A surface rich in arginine and lysine poses an awkward chemical problem. Its long, charged side chains are flexible and comfortable in water, and a binder has to repay the cost of pinning them down. Our target, the bacterial addiction module toxin RelE, presented such a surface, with acidic and hydrophobic residues mixed in across helices and strands.

The target sequence was: MDIRFSKTAMRALLRSNKRVLIRQKIEELAHDPGSLAANMKRLQGRPEYRVRVQDWRVIFRIEQNILWIDDIAPRGSAYEVNP

The starting binder, a nanobody of 122 residues, was: EVQLVESGGGVVQPGGSLRLSCAASGFTSNDDIMYWYRQAAGIERELIASIEGGGSASYVDSVKGRFTISRDNSENTMYLQMNSLRAEDTGLYYCARNGEDEANPDYYGIYWGQGTLVTVSS

Structure prediction before any mutation:
Amino acid sequence: MDIRFSKTAMRALLRSNKRVLIRQKIEELAHDPGSLAANMKRLQGRPEYRVRVQDWRVIFRIEQNILWIDDIAPRGSAYEVNP
Amino acid sequence: EVQLVESGGGVVQPGGSLRLSCAASGFTSNDDIMYWYRQAAGIERELIASIEGGGSASYVDSVKGRFTISRDNSENTMYLQMNSLRAEDTGLYYCARNGEDEANPDYYGIYWGQGTLVTVSS
């Protein structure tokens, strides 16, 4: 499926020392979302999912057969689900 | 009009070198990532190198130390210097670049060239 990066996600990807790995995982996700199911978690009350890539989190949704990358954030970002 | 045009592919012996070029036009910003991918026959396209607008480069392990990606923002051109070529490097090499999605302007898509063929054969 086609991939789209938000401006926020693109800037985060540019700054990450793990950007090659993160992009490889995003391409795996676009090819077969089920391949990363064990590392995925749906955000509470939101349509987005979170996948873990080492110390990074990729926030995404799949809509209209497009993989939308809404954010890429380090561990401890606002996207951690809290009790 | 967004366009990416690769050039510089050819036939080379093992241990040889090639330099690929990717001329980009129609992009409105240089604050983006450009990429080289390759595709061997019967295999999915694989990312091999990336470079951001500020010149920071990243490589997959299989090409690290042999390939050098570079970028000239004044010419809107990206290069891939390939040294110590091996038969396994044979494939179609694609340039790719992030760019604004016309239908979804708050997002960037990925734009692709048509590819340039590299054959490493003794």

Residues are numbered sequentially along each chain, without an antibody numbering scheme. All structures and binding effects here came from computation rather than measurement. Each step made one mutation in the parent sequence, meaning the best binder so far. The starting nanobody could not be placed on RelE with confidence.

We began with leucine in place of Tyr107, in CDR3, and the variant was predicted to bind less tightly than the parent sequence. An aromatic ring and a hydroxyl were gone, but neither design had a reliable pose, so contacts could not explain the loss.

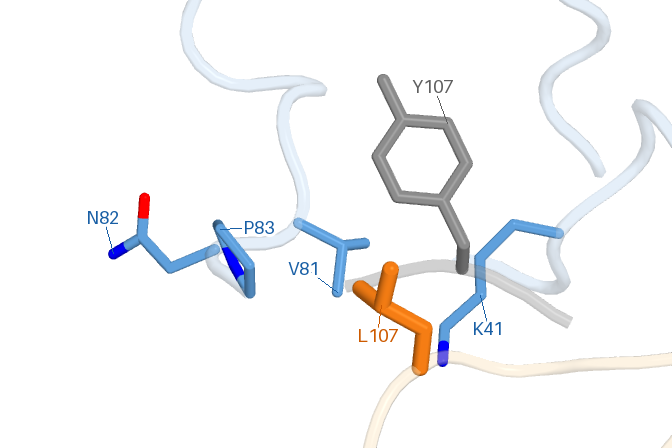
Leucine (orange) in place of Tyr107 (gray), with target Lys41, Val81, Asn82 and Pro83 in blue and the old binder laid onto the new pose. The close-ups each come from a single predicted structure, whose polar contacts are dashed; only those that persist from model to model count as bonds in the text.

Glutamate in place of Asn98, also in CDR3, seemed unfavorable to modelled binding. It added length and a negative charge, but the placement remained too uncertain to say what either encountered.

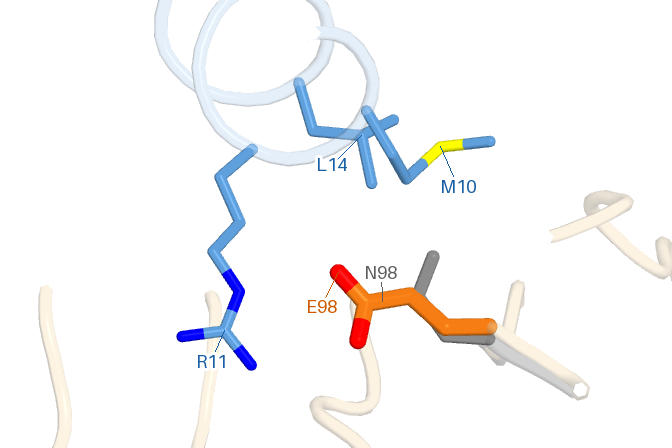
Glutamate in place of Asn98, with target Met10, Arg11 and Leu14 and the old binder laid onto the new pose.

For glutamine in place of Ser58, in CDR2, predicted affinity was greatly improved. The nanobody now had a well-defined pose, in which the glutamine hydrogen-bonded to the backbone of target Ser16, Arg19 and Val20 and lay against Asn17, Arg19 and Val20. Its amide can both donate and accept hydrogen bonds, which probably suited this junction of loop and helix. This variant became the parent sequence.

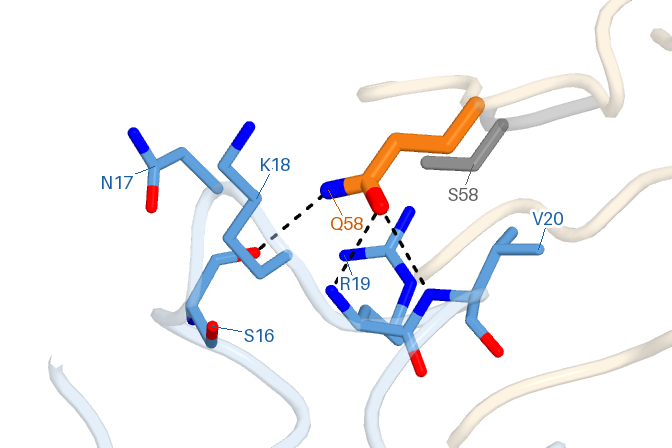
Glutamine in place of Ser58, with target residues Ser16 through Val20.

With glutamate in place of Ser56, in CDR2, RelE was expected to be bound about as well as before. The backbone hydrogen bond to target Arg19 persisted, a salt bridge to that arginine formed, and binder Ile110 gained contact with target Ile3. Perhaps the ion pair only repaid the cost of shedding water. Serine stayed.

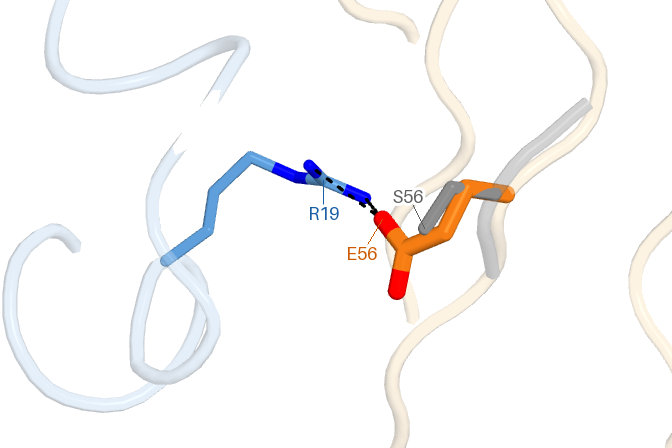
Glutamate in place of Ser56, with target Arg19.

Computed binding with leucine in place of Gln58 was weaker. Leucine still rested against target Asn17, Arg19 and Val20 but could not make glutamine's hydrogen bonds, suggesting that those bonds mattered beyond simple bulk. A new backbone bond between binder Asp106 and target Lys7 did not make up the difference.

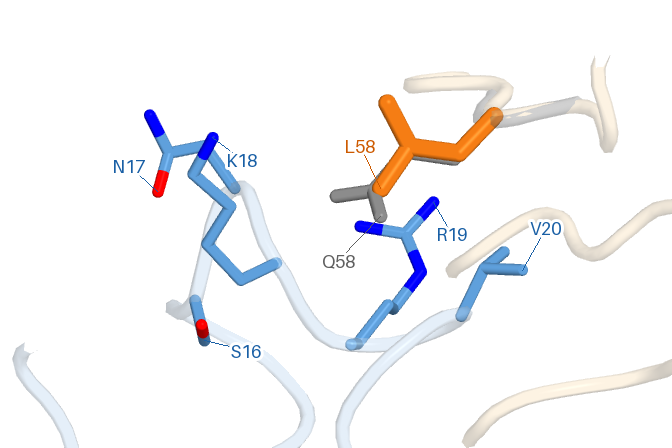
Leucine in place of Gln58, with target residues Ser16 through Val20.

With glycine in place of Asp106, in CDR3, the modelled complex seemed about as tightly bound. The aspartate had only grazed target Phe5, Ser6 and Lys7, whereas glycine made a backbone-to-backbone hydrogen bond with Lys7. Added flexibility may have offset that bond, and the mutation was not kept.

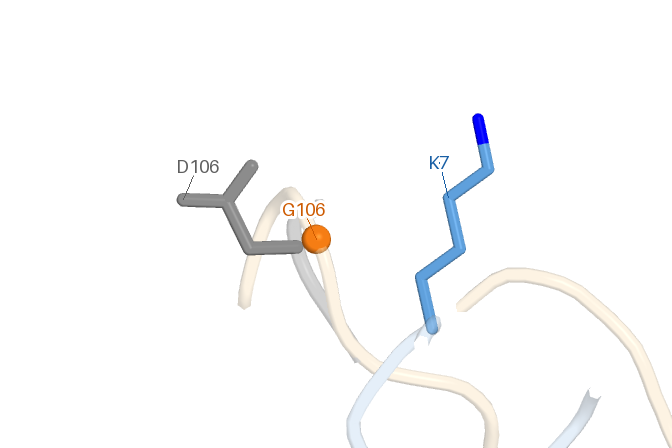
Glycine in place of Asp106, with target Lys7.

The variant with isoleucine in place of Tyr107 was predicted to bind far less tightly than the parent sequence. The tyrosine had lain against Arg4, Phe5, Ser6 and Trp68 on the target's strands while hydrogen-bonding to Arg61 and Asp70. Isoleucine offered neither a flat ring nor a polar tip, which may be why no dependable pose remained.

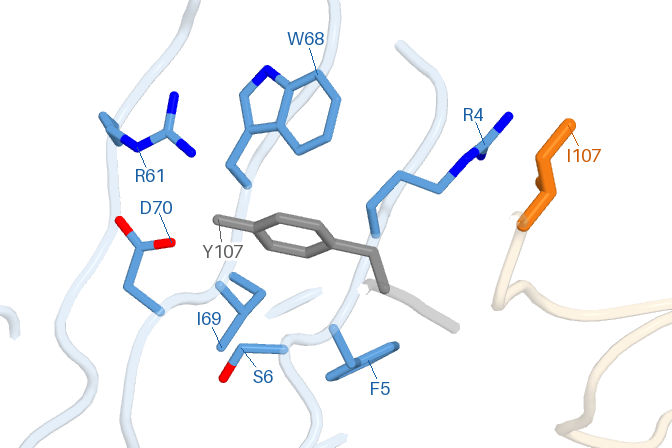
Isoleucine in place of Tyr107, laid onto the earlier pose, with target residues including Arg4, Phe5, Arg61, Trp68 and Asp70.

Histidine in place of Asn104, in CDR3, appeared inconsequential for predicted binding. Both side chains leaned on target Trp68, so the ring apparently added little to what the amide supplied. Asparagine was retained.

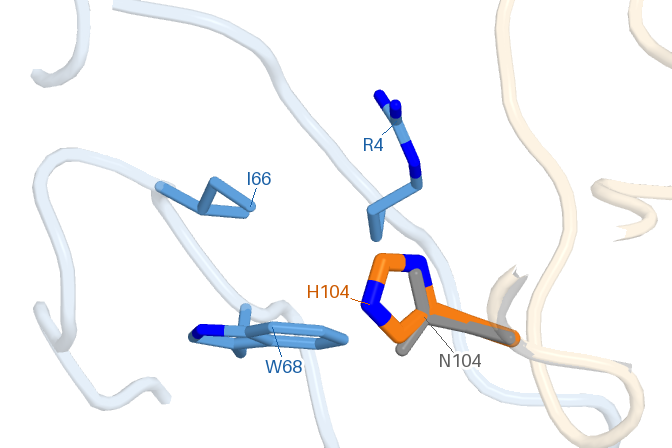
Histidine in place of Asn104, with target Arg4, Ile66 and Trp68.

For phenylalanine in place of Tyr59, in CDR2, computed affinity was essentially unaltered. Either ring merely brushed target Val20, and the hydroxyl seemed to have little role at the interface. The parent sequence stood.

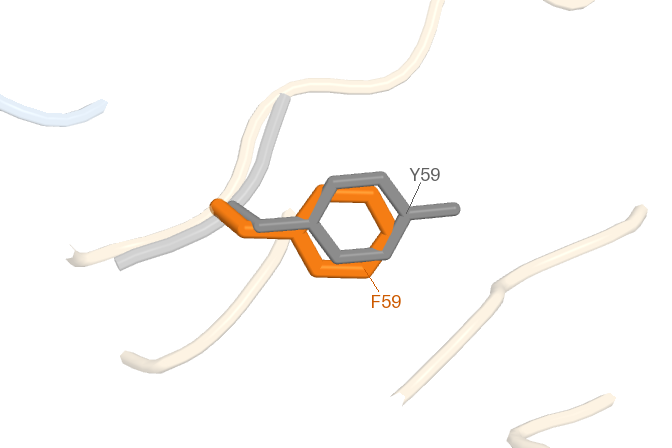
Phenylalanine in place of Tyr59, with no target residue near enough to draw.

After the step that put tyrosine in place of Asp32, in CDR1, RelE was expected to be bound far worse. The aspartate had made only glancing contact with target Met10 and Leu14, yet the variant could no longer be placed reliably. Crowding or a change in loop shape was possible, but the contacts did not settle the cause.

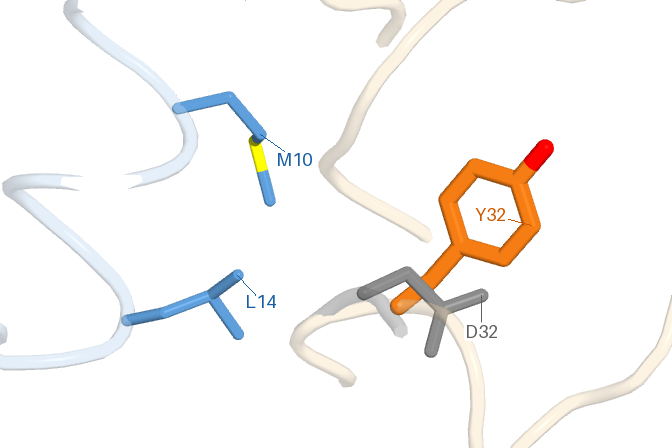
Tyrosine in place of Asp32, laid onto the earlier pose, with target Met10 and Leu14.

Predicted binding with threonine in place of Glu52, in CDR2, was stronger. The glutamate had lain against target Arg19 without forming a salt bridge. Threonine met target Leu14 instead, and binder Ile110 picked up target Ile3. A compact, neutral side chain bearing a methyl group plausibly suited the leucine better than a carboxylate did. The mutation joined Gln58 in the parent sequence.

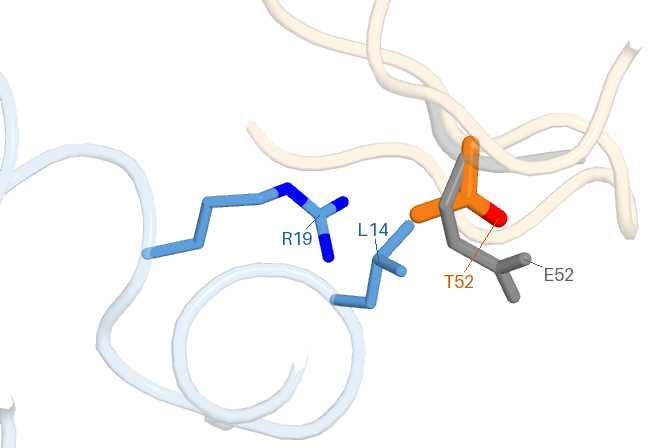
Threonine in place of Glu52, with target Leu14 and Arg19.

With glycine in place of Asp106, now in this new background, the computed complex again seemed about as tightly bound. A backbone hydrogen bond with target Lys7 once more replaced faint contacts with Phe5, Ser6 and Lys7, apparently for no net benefit. Aspartate remained.

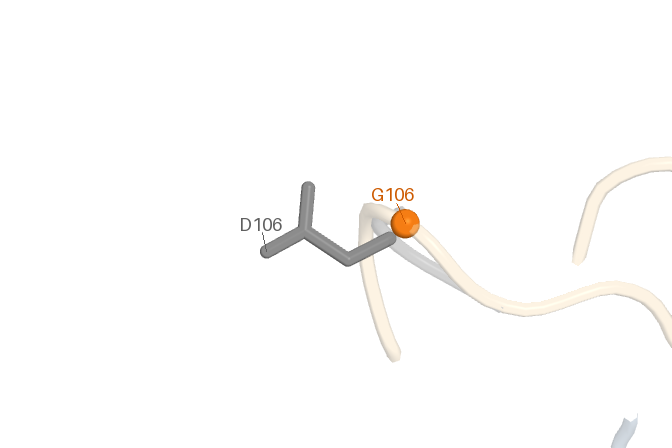
Glycine in place of Asp106, with no target residue close enough to show.

The variant with arginine in place of Ser50, in CDR2, was predicted to bind far less tightly. The small serine had hydrogen-bonded to target Arg19, and the mutation left no trustworthy pose. A bulky cation beside the target's own arginine probably brought both crowding and repulsion.

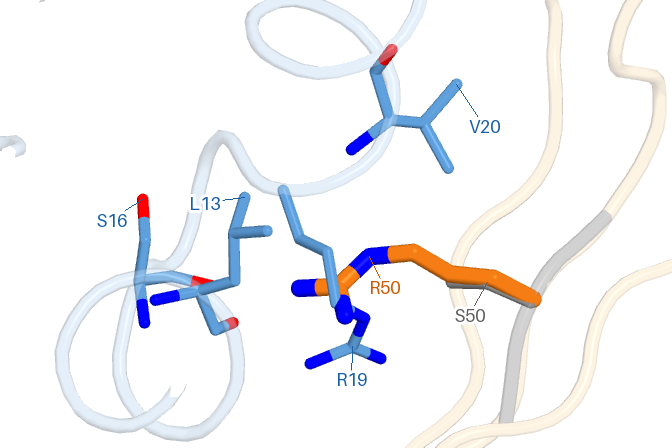
Arginine in place of Ser50, laid onto the earlier pose, with target Leu13, Ser16, Arg19 and Val20.

Arginine in place of Tyr107 seemed highly unfavorable to modelled binding. The tyrosine's packing on the strands and its hydrogen bonds to target Arg61 and Asp70 were lost, the nanobody sat differently, and the arginine found no lasting partner. Taken with leucine and isoleucine, this suggested that neither hydrophobicity nor polarity alone could stand in for tyrosine.

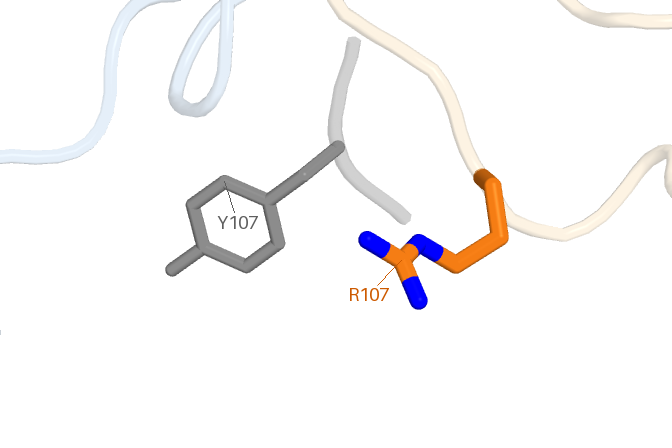
Arginine in place of Tyr107, with the old binder laid onto the new pose and no target residue near enough to draw.

For serine in place of Gln58, a return to the starting residue, predicted affinity was compromised. Serine hydrogen-bonded to target Arg19 and touched Val20, but seemed too short to reproduce glutamine's bonds to the target backbone. New hydrogen bonds from binder Ser56 to target Arg19 and from binder Asp106 to target Lys7 did not compensate.

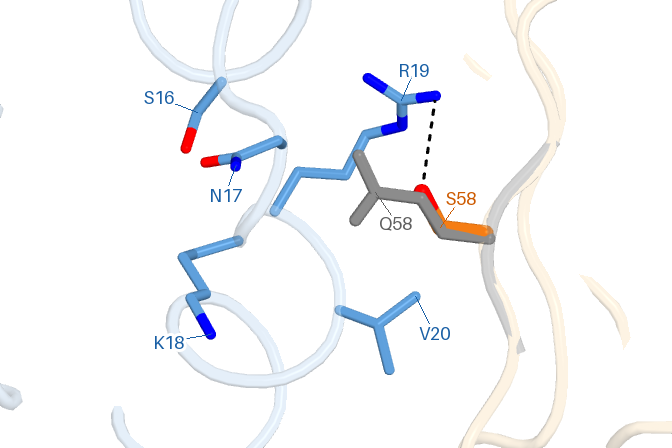
Serine in place of Gln58, with target residues Ser16 through Val20.

With aspartate in place of Asn98, RelE was expected to be bound about as well as by the parent sequence. Contact with target Met10 survived, while target Arg23 gained a salt bridge to the aspartate and a hydrogen bond to binder Tyr35. As at binder position 56, desolvating the charge may have cancelled the benefit, and asparagine stayed.

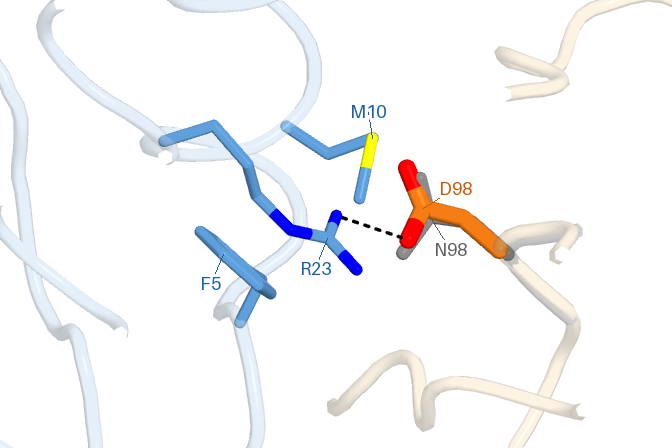
Aspartate in place of Asn98, with target Phe5, Met10 and Arg23.

Computed binding with threonine in place of Ile110, in CDR3, was stronger. Isoleucine had nestled against target Ile3 and Phe5, whereas threonine lay against target Arg23 and hydrogen-bonded to it. Binder Tyr35 also bonded to that arginine, and binder Thr52 gained contact with target Arg19. A small hydroxyl partner for Arg23 was apparently worth more than the hydrophobic contact surrendered, and the mutation was kept.

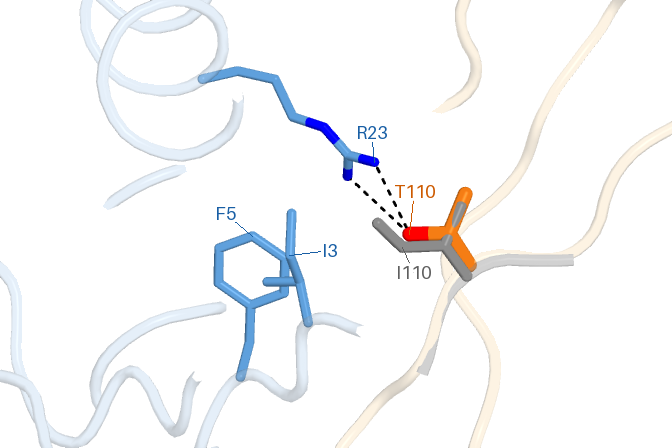
Threonine in place of Ile110, with target Ile3, Phe5 and Arg23.

The best design overall thus carried Thr52, Gln58 and Thr110. It had a confidently modelled interface and was predicted to bind far better than the start.

Its sequence was: EVQLVESGGGVVQPGGSLRLSCAASGFTSNDDIMYWYRQAAGIERELIASITGGGSAQYVDSVKGRFTISRDNSENTMYLQMNSLRAEDTGLYYCARNGEDEANPDYYGTYWGQGTLVTVSS

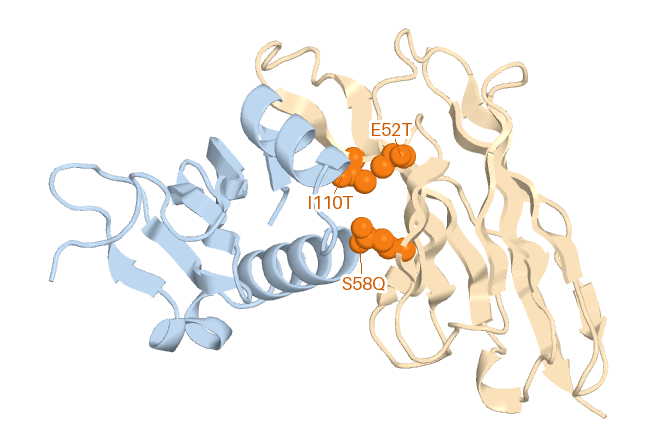
The whole final complex, with RelE pale blue, the nanobody pale orange and the side chains that differ from the start as orange spheres.

So what did RelE want from a binder? The predictions favored two anchors: a tyrosine at 107, packed on the target's strands and bonded to Arg61 and Asp70, and a glutamine at 58, reaching the target backbone between Ser16 and Val20. They also favored small hydroxyl-bearing side chains near the target's arginines, with binder Ser50 and Thr52 beside Arg19 and binder Thr110 beside Arg23. Binder Ile33, Tyr35, Tyr37 and Leu47 covered the target's helical surface, and binder Tyr108 paired with the backbone of target Phe5, although none of these positions was varied.

The predictions were largely indifferent to added salt bridges from binder positions 56 and 98, and to the mutations tried at 59, 104 and 106. They argued against replacing either anchor, against a long acidic side chain at 52 or, in the starting background, at 98, and strongly against a bulky cation at 50 or a large aromatic ring at 32.